Mutations in a minibinder against an excalibur calcium-binding domain-containing protein

The target was an excalibur calcium-binding domain-containing protein from Paracoccaceae.

Target sequence: MLQASRLLILLLFTTSCAASISSQASYFENLSTSELWQLQAVPSTPDKVMLVEAILASRGEYSRGRYTYLGSSTAFRVGNSVHRRNKENTLDKNCSDFETSAAAQLFFIKNGGPTRDPAGLDRDGDGFACEWGTVIKQNRTKSLKKTVSRTYYQPRCYVGPRGGRYTISASGRKNYGGC

Starting binder sequence: QEYSEEEKILINKIFFAAEYSKDPKKIERTIRKTIRYMKKNGLFKNKSMREILYSNLSDPKLRKLAIELFAE

Modelled complex:
Amino acid sequence: MLQASRLLILLLFTTSCAASISSQASYFENLSTSELWQLQAVPSTPDKVMLVEAILASRGEYSRGRYTYLGSSTAFRVGNSVHRRNKENTLDKNCSDFETSAAAQLFFIKNGGPTRDPAGLDRDGDGFACEWGTVIKQNRTKSLKKTVSRTYYQPRCYVGPRGGRYTISASGRKNYGGC
Amino acid sequence: QEYSEEEKILINKIFFAAEYSKDPKKIERTIRKTIRYMKKNGLFKNKSMREILYSNLSDPKLRKLAIELFAE
Repeated sequence: MLQASRLLILLLFTTSCAASISSQASYFENLSTSELWQLQAVPSTPDKVMLVEAILASRGEYSRGRYTYLGSSTAFRVGNSVHRRNKENTLDKNCSDFETSAAAQLFFIKNGGPTRDPAGLDRDGDGFACEWGTVIKQNRTKSLKKTVSRTYYQPRCYVGPRGGRYTISASGRKNYGGC
Repeated sequence: QEYSEEEKILINKIFFAAEYSKDPKKIERTIRKTIRYMKKNGLFKNKSMREILYSNLSDPKLRKLAIELFAE
């Protein structure tokens, strides 16, 4: 009777379900840089994309190519405050405790970010700890400039008001000879 | 297999709305607008993109909506 009651109480207090992102962090941290970039080349859930981006950045890896760089699918989210933040600061860390914003972001994700923020590293609730949002926005801007300067435009045919077909050049001008 | 920035952004907008938005009407509107844009512009040519979308929408109602919109 008492032994069964103690076991039942212990079983009722054992929960580990929502820590799946934290447990996955070790898996992704053991992948090669090439494997991590292969993951970033394919669309996936925000949590996975953010974790892989933070790991790549902590290795100094910001771009692999024209379409595969940190922020390519996440930079549009910076400043979009969708996560409710409460004052449950259960971890004693702040932004100054990290050598880089990438390290801050990695710690944030490993401790339940972007949904949870026990250290208070994402006060505006956009899912980007400390200065990480600024970093990926700057990296996207740099990567887009690099693509444009190598005359890599992706001409898509548009139809103007008078029925003329055109592409939009890297400079933003209409090119009626591109279609 | 490499997806363009536009393709990744569009899919990520759907995942972001489904996972983090608090407004069910805004979620549905975002999904409808984004999928219709993708179809109009031929961005669903890669059949694995639809599989990625369906496998990562945990809400069955949103998954059914996405399937129906691609079938239109």

All structures and changes in binding described here were predicted, not measured.

1. The first mutant carried lysines in place of Glu5 and Glu6, in helix 1 of the starting binder, a template with no reliably placed contacts. Its predicted binding trailed that of the template. Reversing these charges produced no defined interface that could explain the decline.

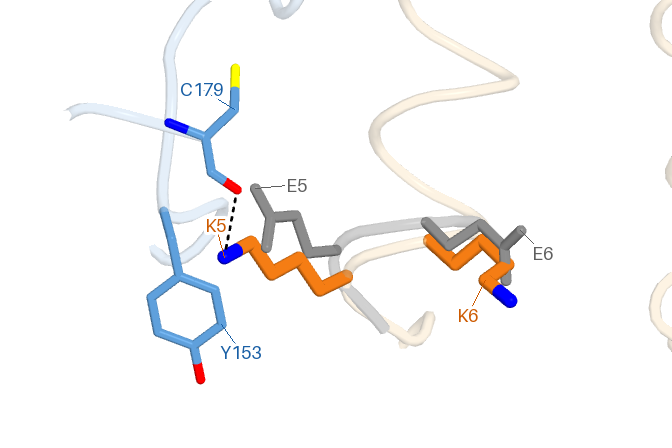
Lysines in place of Glu5 and Glu6, with the old binder overlaid on the new pose (old side chains gray, new ones orange, target Tyr153 and Cys179 blue). Each close-up shows one of several predicted models, with close polar atoms joined by dashes; the description keeps to bonds found in a majority of the models.

2. Serines were put in place of Tyr3, in a loop, and Tyr20, in helix 1, neither with assignable contacts. Modelled binding deteriorated relative to the template. The pose remained uncertain, so the loss of aromatic surface was only a possible cause.

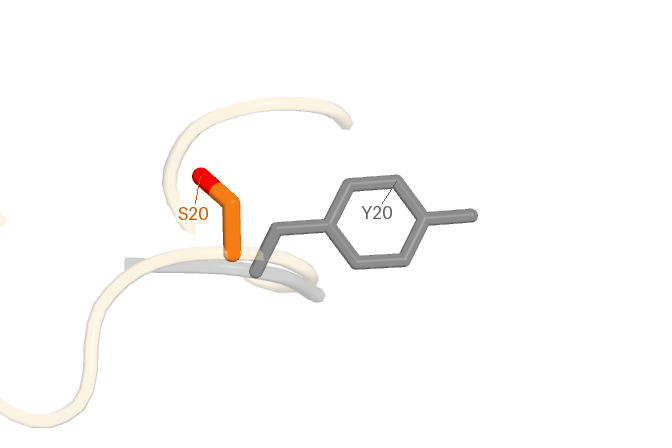
Serine in place of Tyr20, with the old binder overlaid on the new pose.

3. Leucine in place of Ile31 (helix 2) and aspartate in place of Asn46 (a loop) were introduced into the same unplaced template. The mutant was predicted to be the weaker binder. It too lacked a dependable pose, leaving the result unexplained.

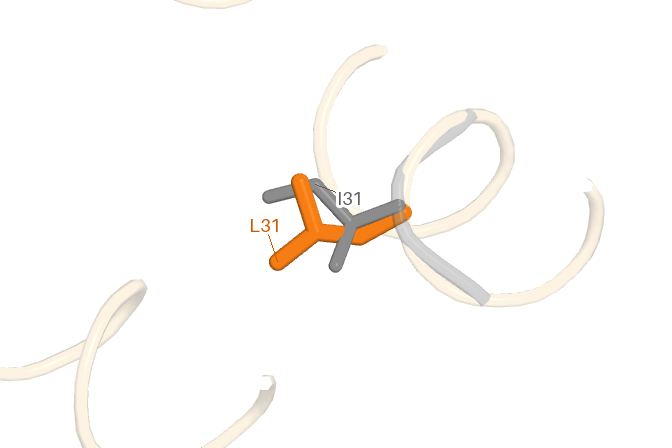
Leucine in place of Ile31, with the old binder overlaid on the new pose.

4. Glutamine stood in place of Asn12, a helix 1 residue without established partners. Predicted binding far surpassed that of the template, which this mutant replaced. A defined pose emerged, with Gln12 lying against target Pro43 and Ser73 and hydrogen bonding to the Ser44 backbone. The extra methylene probably brought the amide within reach of that backbone.

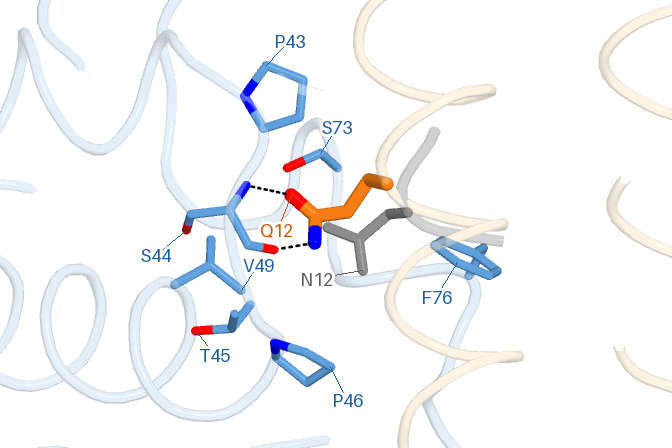
Glutamine in place of Asn12, with target Pro43, Ser44 and Ser73.

5. Phenylalanine was put in place of Tyr3, which touched target Val42, and glutamate in place of Ser55, which had no persistent contact from helix 3. Computed binding improved, and both mutations were carried forward. Phe3 met target Val42 and Pro43, while Glu55 stayed unengaged. Binder Glu5, Lys8 and Asn56 gained contacts with target Tyr67, Ser73 and Ser44, respectively, and binder Met49 left Pro43. The less polar ring may have suited this nonpolar patch, but neither mutation was tested alone.

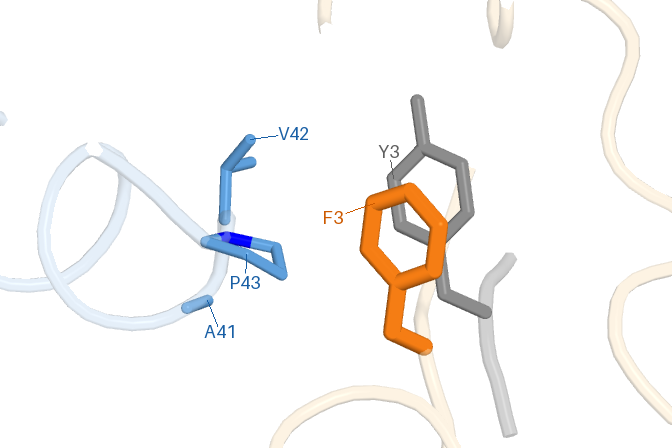
Phenylalanine in place of Tyr3, with target Ala41, Val42 and Pro43.

6. Helix 1 received lysine in place of Ile9, which grazed target Ser72 and Ser73, and tyrosine in place of Phe16, which nestled among target Pro46, Met50, Phe76 and Arg77. The mutant was predicted to be much the weaker binder. It could no longer be placed reliably. Either a hydroxyl in largely nonpolar surroundings or the new charge could have been responsible.

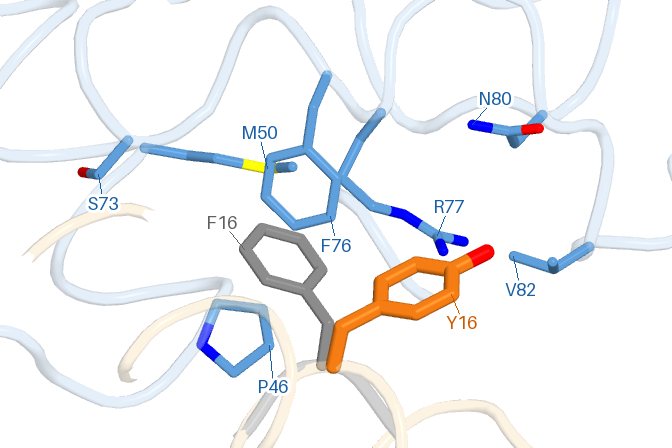
Tyrosine in place of Phe16, overlaid on the template pose, with target Pro46, Met50, Phe76 and Arg77.

7. Histidine stood in place of Asn56, which from helix 3 touched target Ser44 and Thr45 and hydrogen bonded to the Thr45 backbone. Predicted binding fell far behind that of the template. His56 retained the packing but not the hydrogen bond, and binder Lys8 lost contact with target Ser73. The ring apparently could not reproduce the amide's bonding geometry.

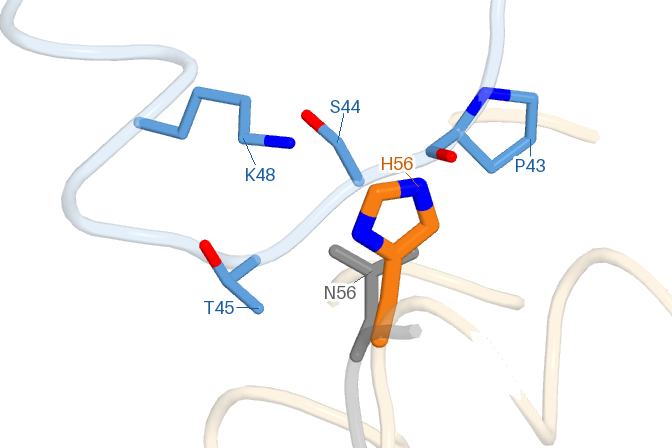
Histidine in place of Asn56, with target Ser44 and Thr45.

8. Aspartate was put in place of Glu55, which had no lasting partner on the target. Modelled binding held about steady, and the template was retained. Asp55 was equally unengaged, which probably explained the tolerance. A new salt bridge between binder Glu5 and target Arg140 brought no evident benefit.

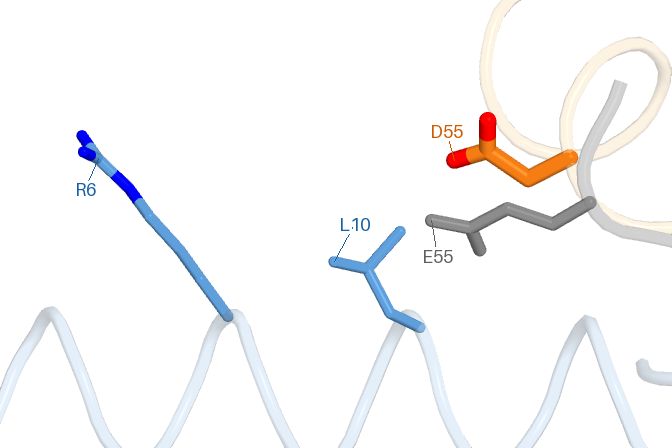
Aspartate in place of Glu55, with target Arg6 and Leu10.

9. Helix 1 received arginine in place of Lys8 and phenylalanine in place of Gln12. Lys8 had touched target Ala41, Pro43 and Ser73, hydrogen bonding to Ser72 and the Tyr67 backbone; Gln12 had touched target Pro43, Ser73 and Phe76 while bonding to Ser44. The mutant was predicted to bind far more weakly. Arg8 kept only the Ala41 and Tyr67 interactions. Phe12 spread across target Pro46, Val49, Ser73, Thr74, Phe76 and Arg77, while binder Phe16 lost Met50 and Phe76. The new ring may have crowded Phe16, besides forfeiting the Ser44 bond.

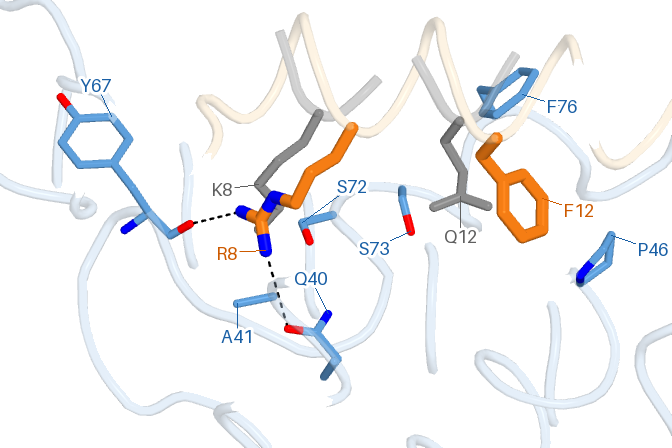
Arginine in place of Lys8 and phenylalanine in place of Gln12, with target Ala41, Pro46, Tyr67 and Phe76.

10. Glutamate stood in place of Lys8, the hydrogen-bond partner of target Ser72 and Tyr67. Computed binding trailed that of the template by a wide margin. No trustworthy pose remained, plausibly because a carboxylate cannot donate a hydrogen bond to a backbone carbonyl.

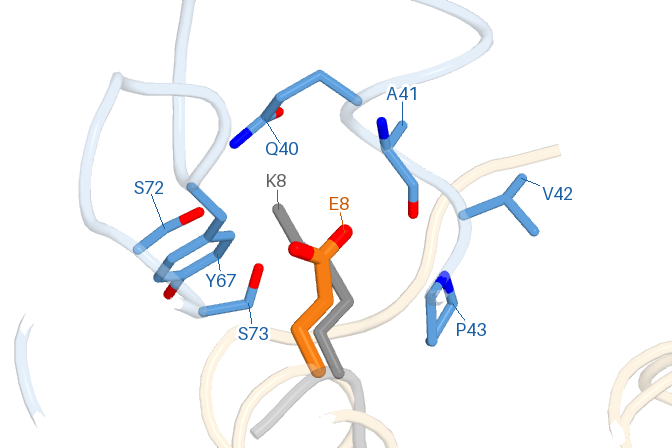
Glutamate in place of Lys8, overlaid on the template pose, with target Ala41, Tyr67 and Ser72.

11. Arginine was again put in place of Lys8, now with lysine in place of Glu19, which touched target Pro46 from helix 1. Predicted binding improved, and this mutant became the template. Arg8 preserved the Ser72 and Tyr67 hydrogen bonds, while Lys19 kept Pro46 and formed a salt bridge with target Asp47. Replacing a like charge with an opposite one near Asp47 probably helped, although that mutation was not isolated. The tolerance of Arg8 here pointed to Phe12 as the likelier liability in mutant 9.

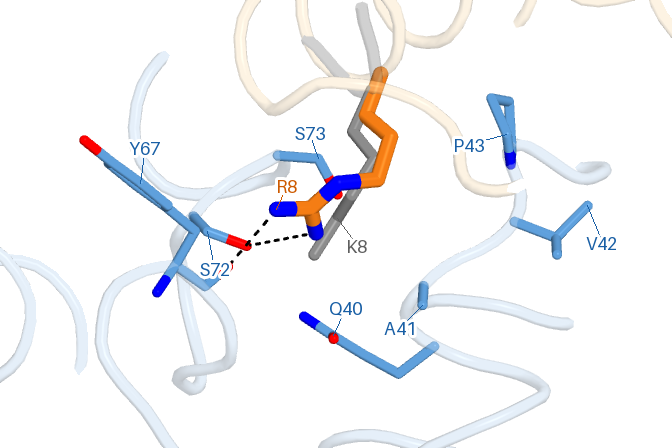
Arginine in place of Lys8, with target Ala41, Pro43, Tyr67 and Ser72.

12. The template received valine in place of Gln12, which bonded to target Ser44, and glutamate in place of Phe16, which touched target Pro46, Val49, Met50, Thr74, Phe76 and Arg77. The mutant was modelled as a far weaker binder. The pose shifted: Val12 touched only Phe76, and Glu16 only Pro46 and Arg77. A salt bridge to Arg77 apparently could not offset the lost aromatic packing and backbone bond.

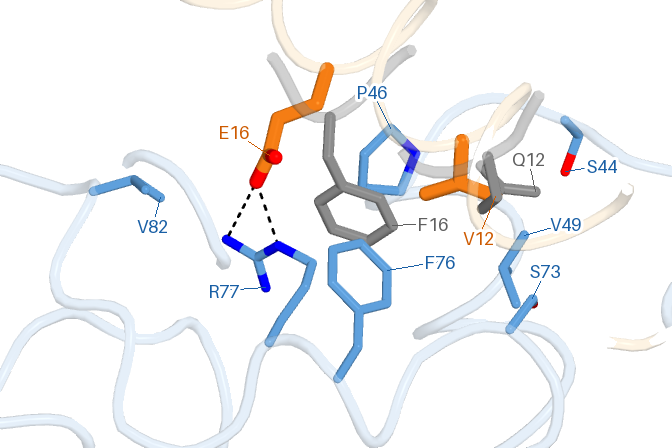
Valine in place of Gln12 and glutamate in place of Phe16, with target Ser44, Pro46, Phe76 and Arg77.

13. Leucine stood in place of Glu5, which touched target Tyr67 and hydrogen bonded to Tyr69, and lysine in place of Glu68, unengaged in helix 4. Predicted binding resembled that of the template, which was kept. Leu5 rested against target Tyr67 and Ser72, and Lys68 found no steady partner. Added packing may have balanced the missing hydrogen bond.

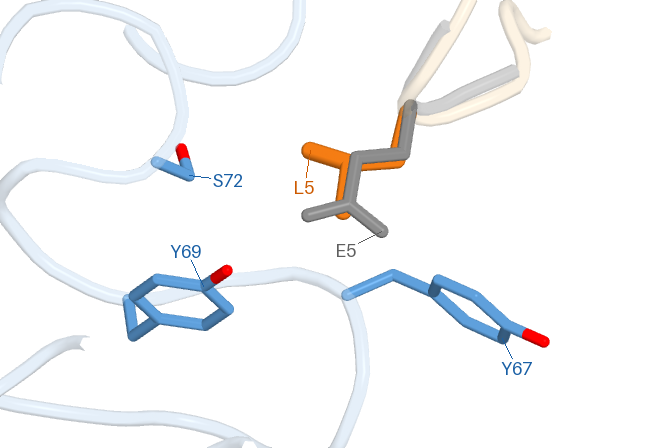
Leucine in place of Glu5, with target Tyr67, Tyr69 and Ser72.

14. In helix 1, glutamate was put in place of Ile9, which brushed target Ser72 and Ser73, and isoleucine in place of Phe15, which lay against target Pro43 and Ser44. Computed binding deteriorated sharply. Glu9 made only glancing contacts and Ile15 kept both partners, although, among other shifts, binder Phe3 and Asn56 lost packing against target Val42 and Thr45, respectively. The contacts did not clearly explain so large a decline.

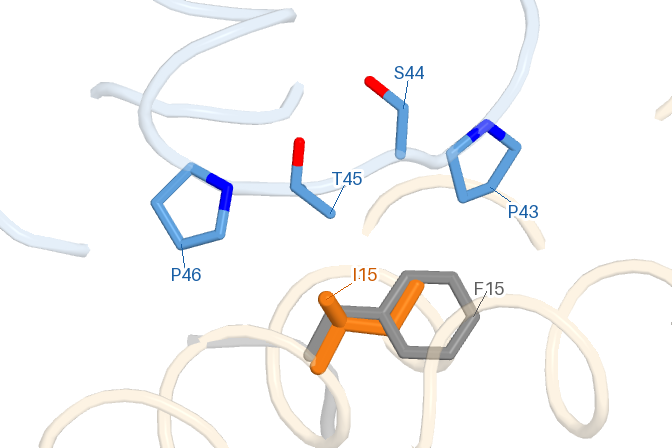
Isoleucine in place of Phe15, with target Pro43 and Ser44.

15. The template received lysine in place of Ile9, at the fringe of target Ser72 and Ser73, and histidine in place of Ile52, which touched target Val42 from helix 3. The mutant was predicted to be much the weaker binder. Its pose became uncertain, as in mutant 6. Their shared Lys9 was therefore suspect, though a polar ring beside Val42 could also have contributed.

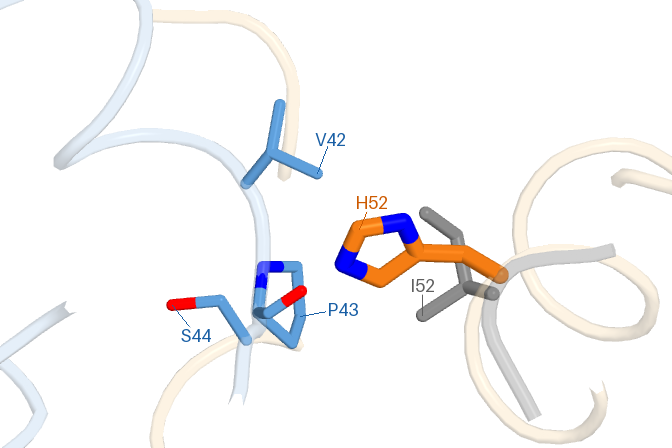
Histidine in place of Ile52, overlaid on the template pose, with target Val42, Pro43 and Ser44.

16. Tyrosine stood in place of Phe3, which touched target Val42 and Pro43, and asparagine in place of Gln12, which touched target Val49 and Ser73 and bonded to Ser44. Predicted binding lagged far behind that of the template. Tyr3 kept both partners, whereas Asn12 hydrogen bonded to Ser73 instead of Ser44. Binder Phe16 and Ile52 lost Val49 and Val42, respectively. In light of mutant 4, the shorter amide was the likelier cause.

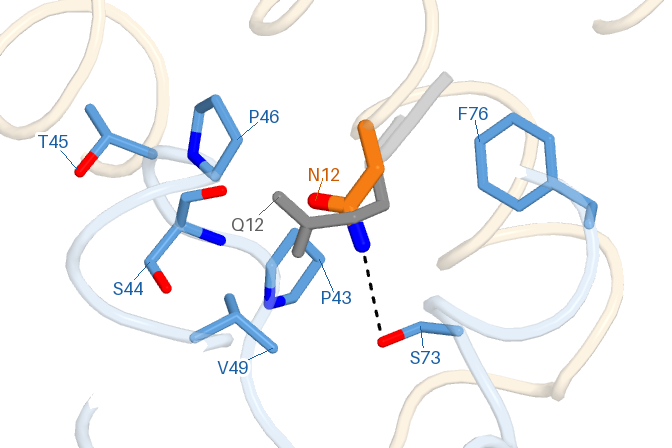
Asparagine in place of Gln12, with target Ser44, Val49 and Ser73.

The best design was mutant 11, which differed from the start by Phe3, Arg8, Gln12, Lys19 and Glu55. It had a confidently modelled interface and far better predicted binding than the starting binder.

Final sequence: QEFSEEERILIQKIFFAAKYSKDPKKIERTIRKTIRYMKKNGLFKNKSMREILYENLSDPKLRKLAIELFAE

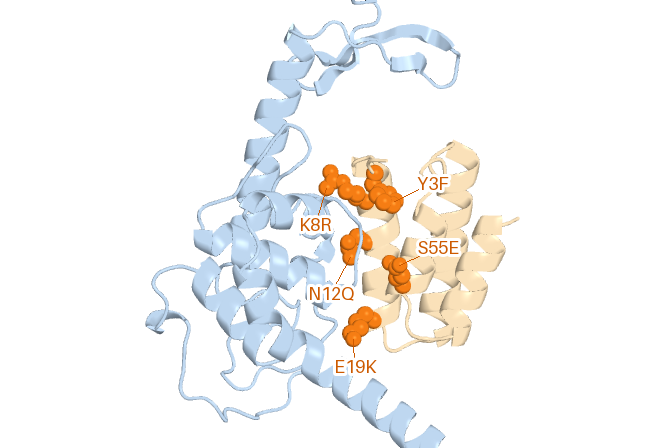
The final complex, with the target pale blue, the binder pale orange and side chains that differ from the start as orange spheres.

The predictions favored a binder that hydrogen bonded to the target backbone: glutamine at position 12 for Ser44, asparagine at 56 for Thr45, and arginine or lysine at 8 for Tyr67. Single mutations supported each position. On the less direct evidence of paired mutations, they favored phenylalanine at 16 among target Pro46, Met50 and Phe76, nonpolar Phe3, Phe15 and Ile52 around target Val42 and Pro43, and lysine at 19 opposite target Asp47. Binder positions 5, 55 and 68 tolerated the changes in mutants 8 and 13. The predictions disfavored shorter or nonpolar residues at 12, glutamate at 8, histidine at 56 and, more tentatively, charge at 9 or added polarity at 16 and 52.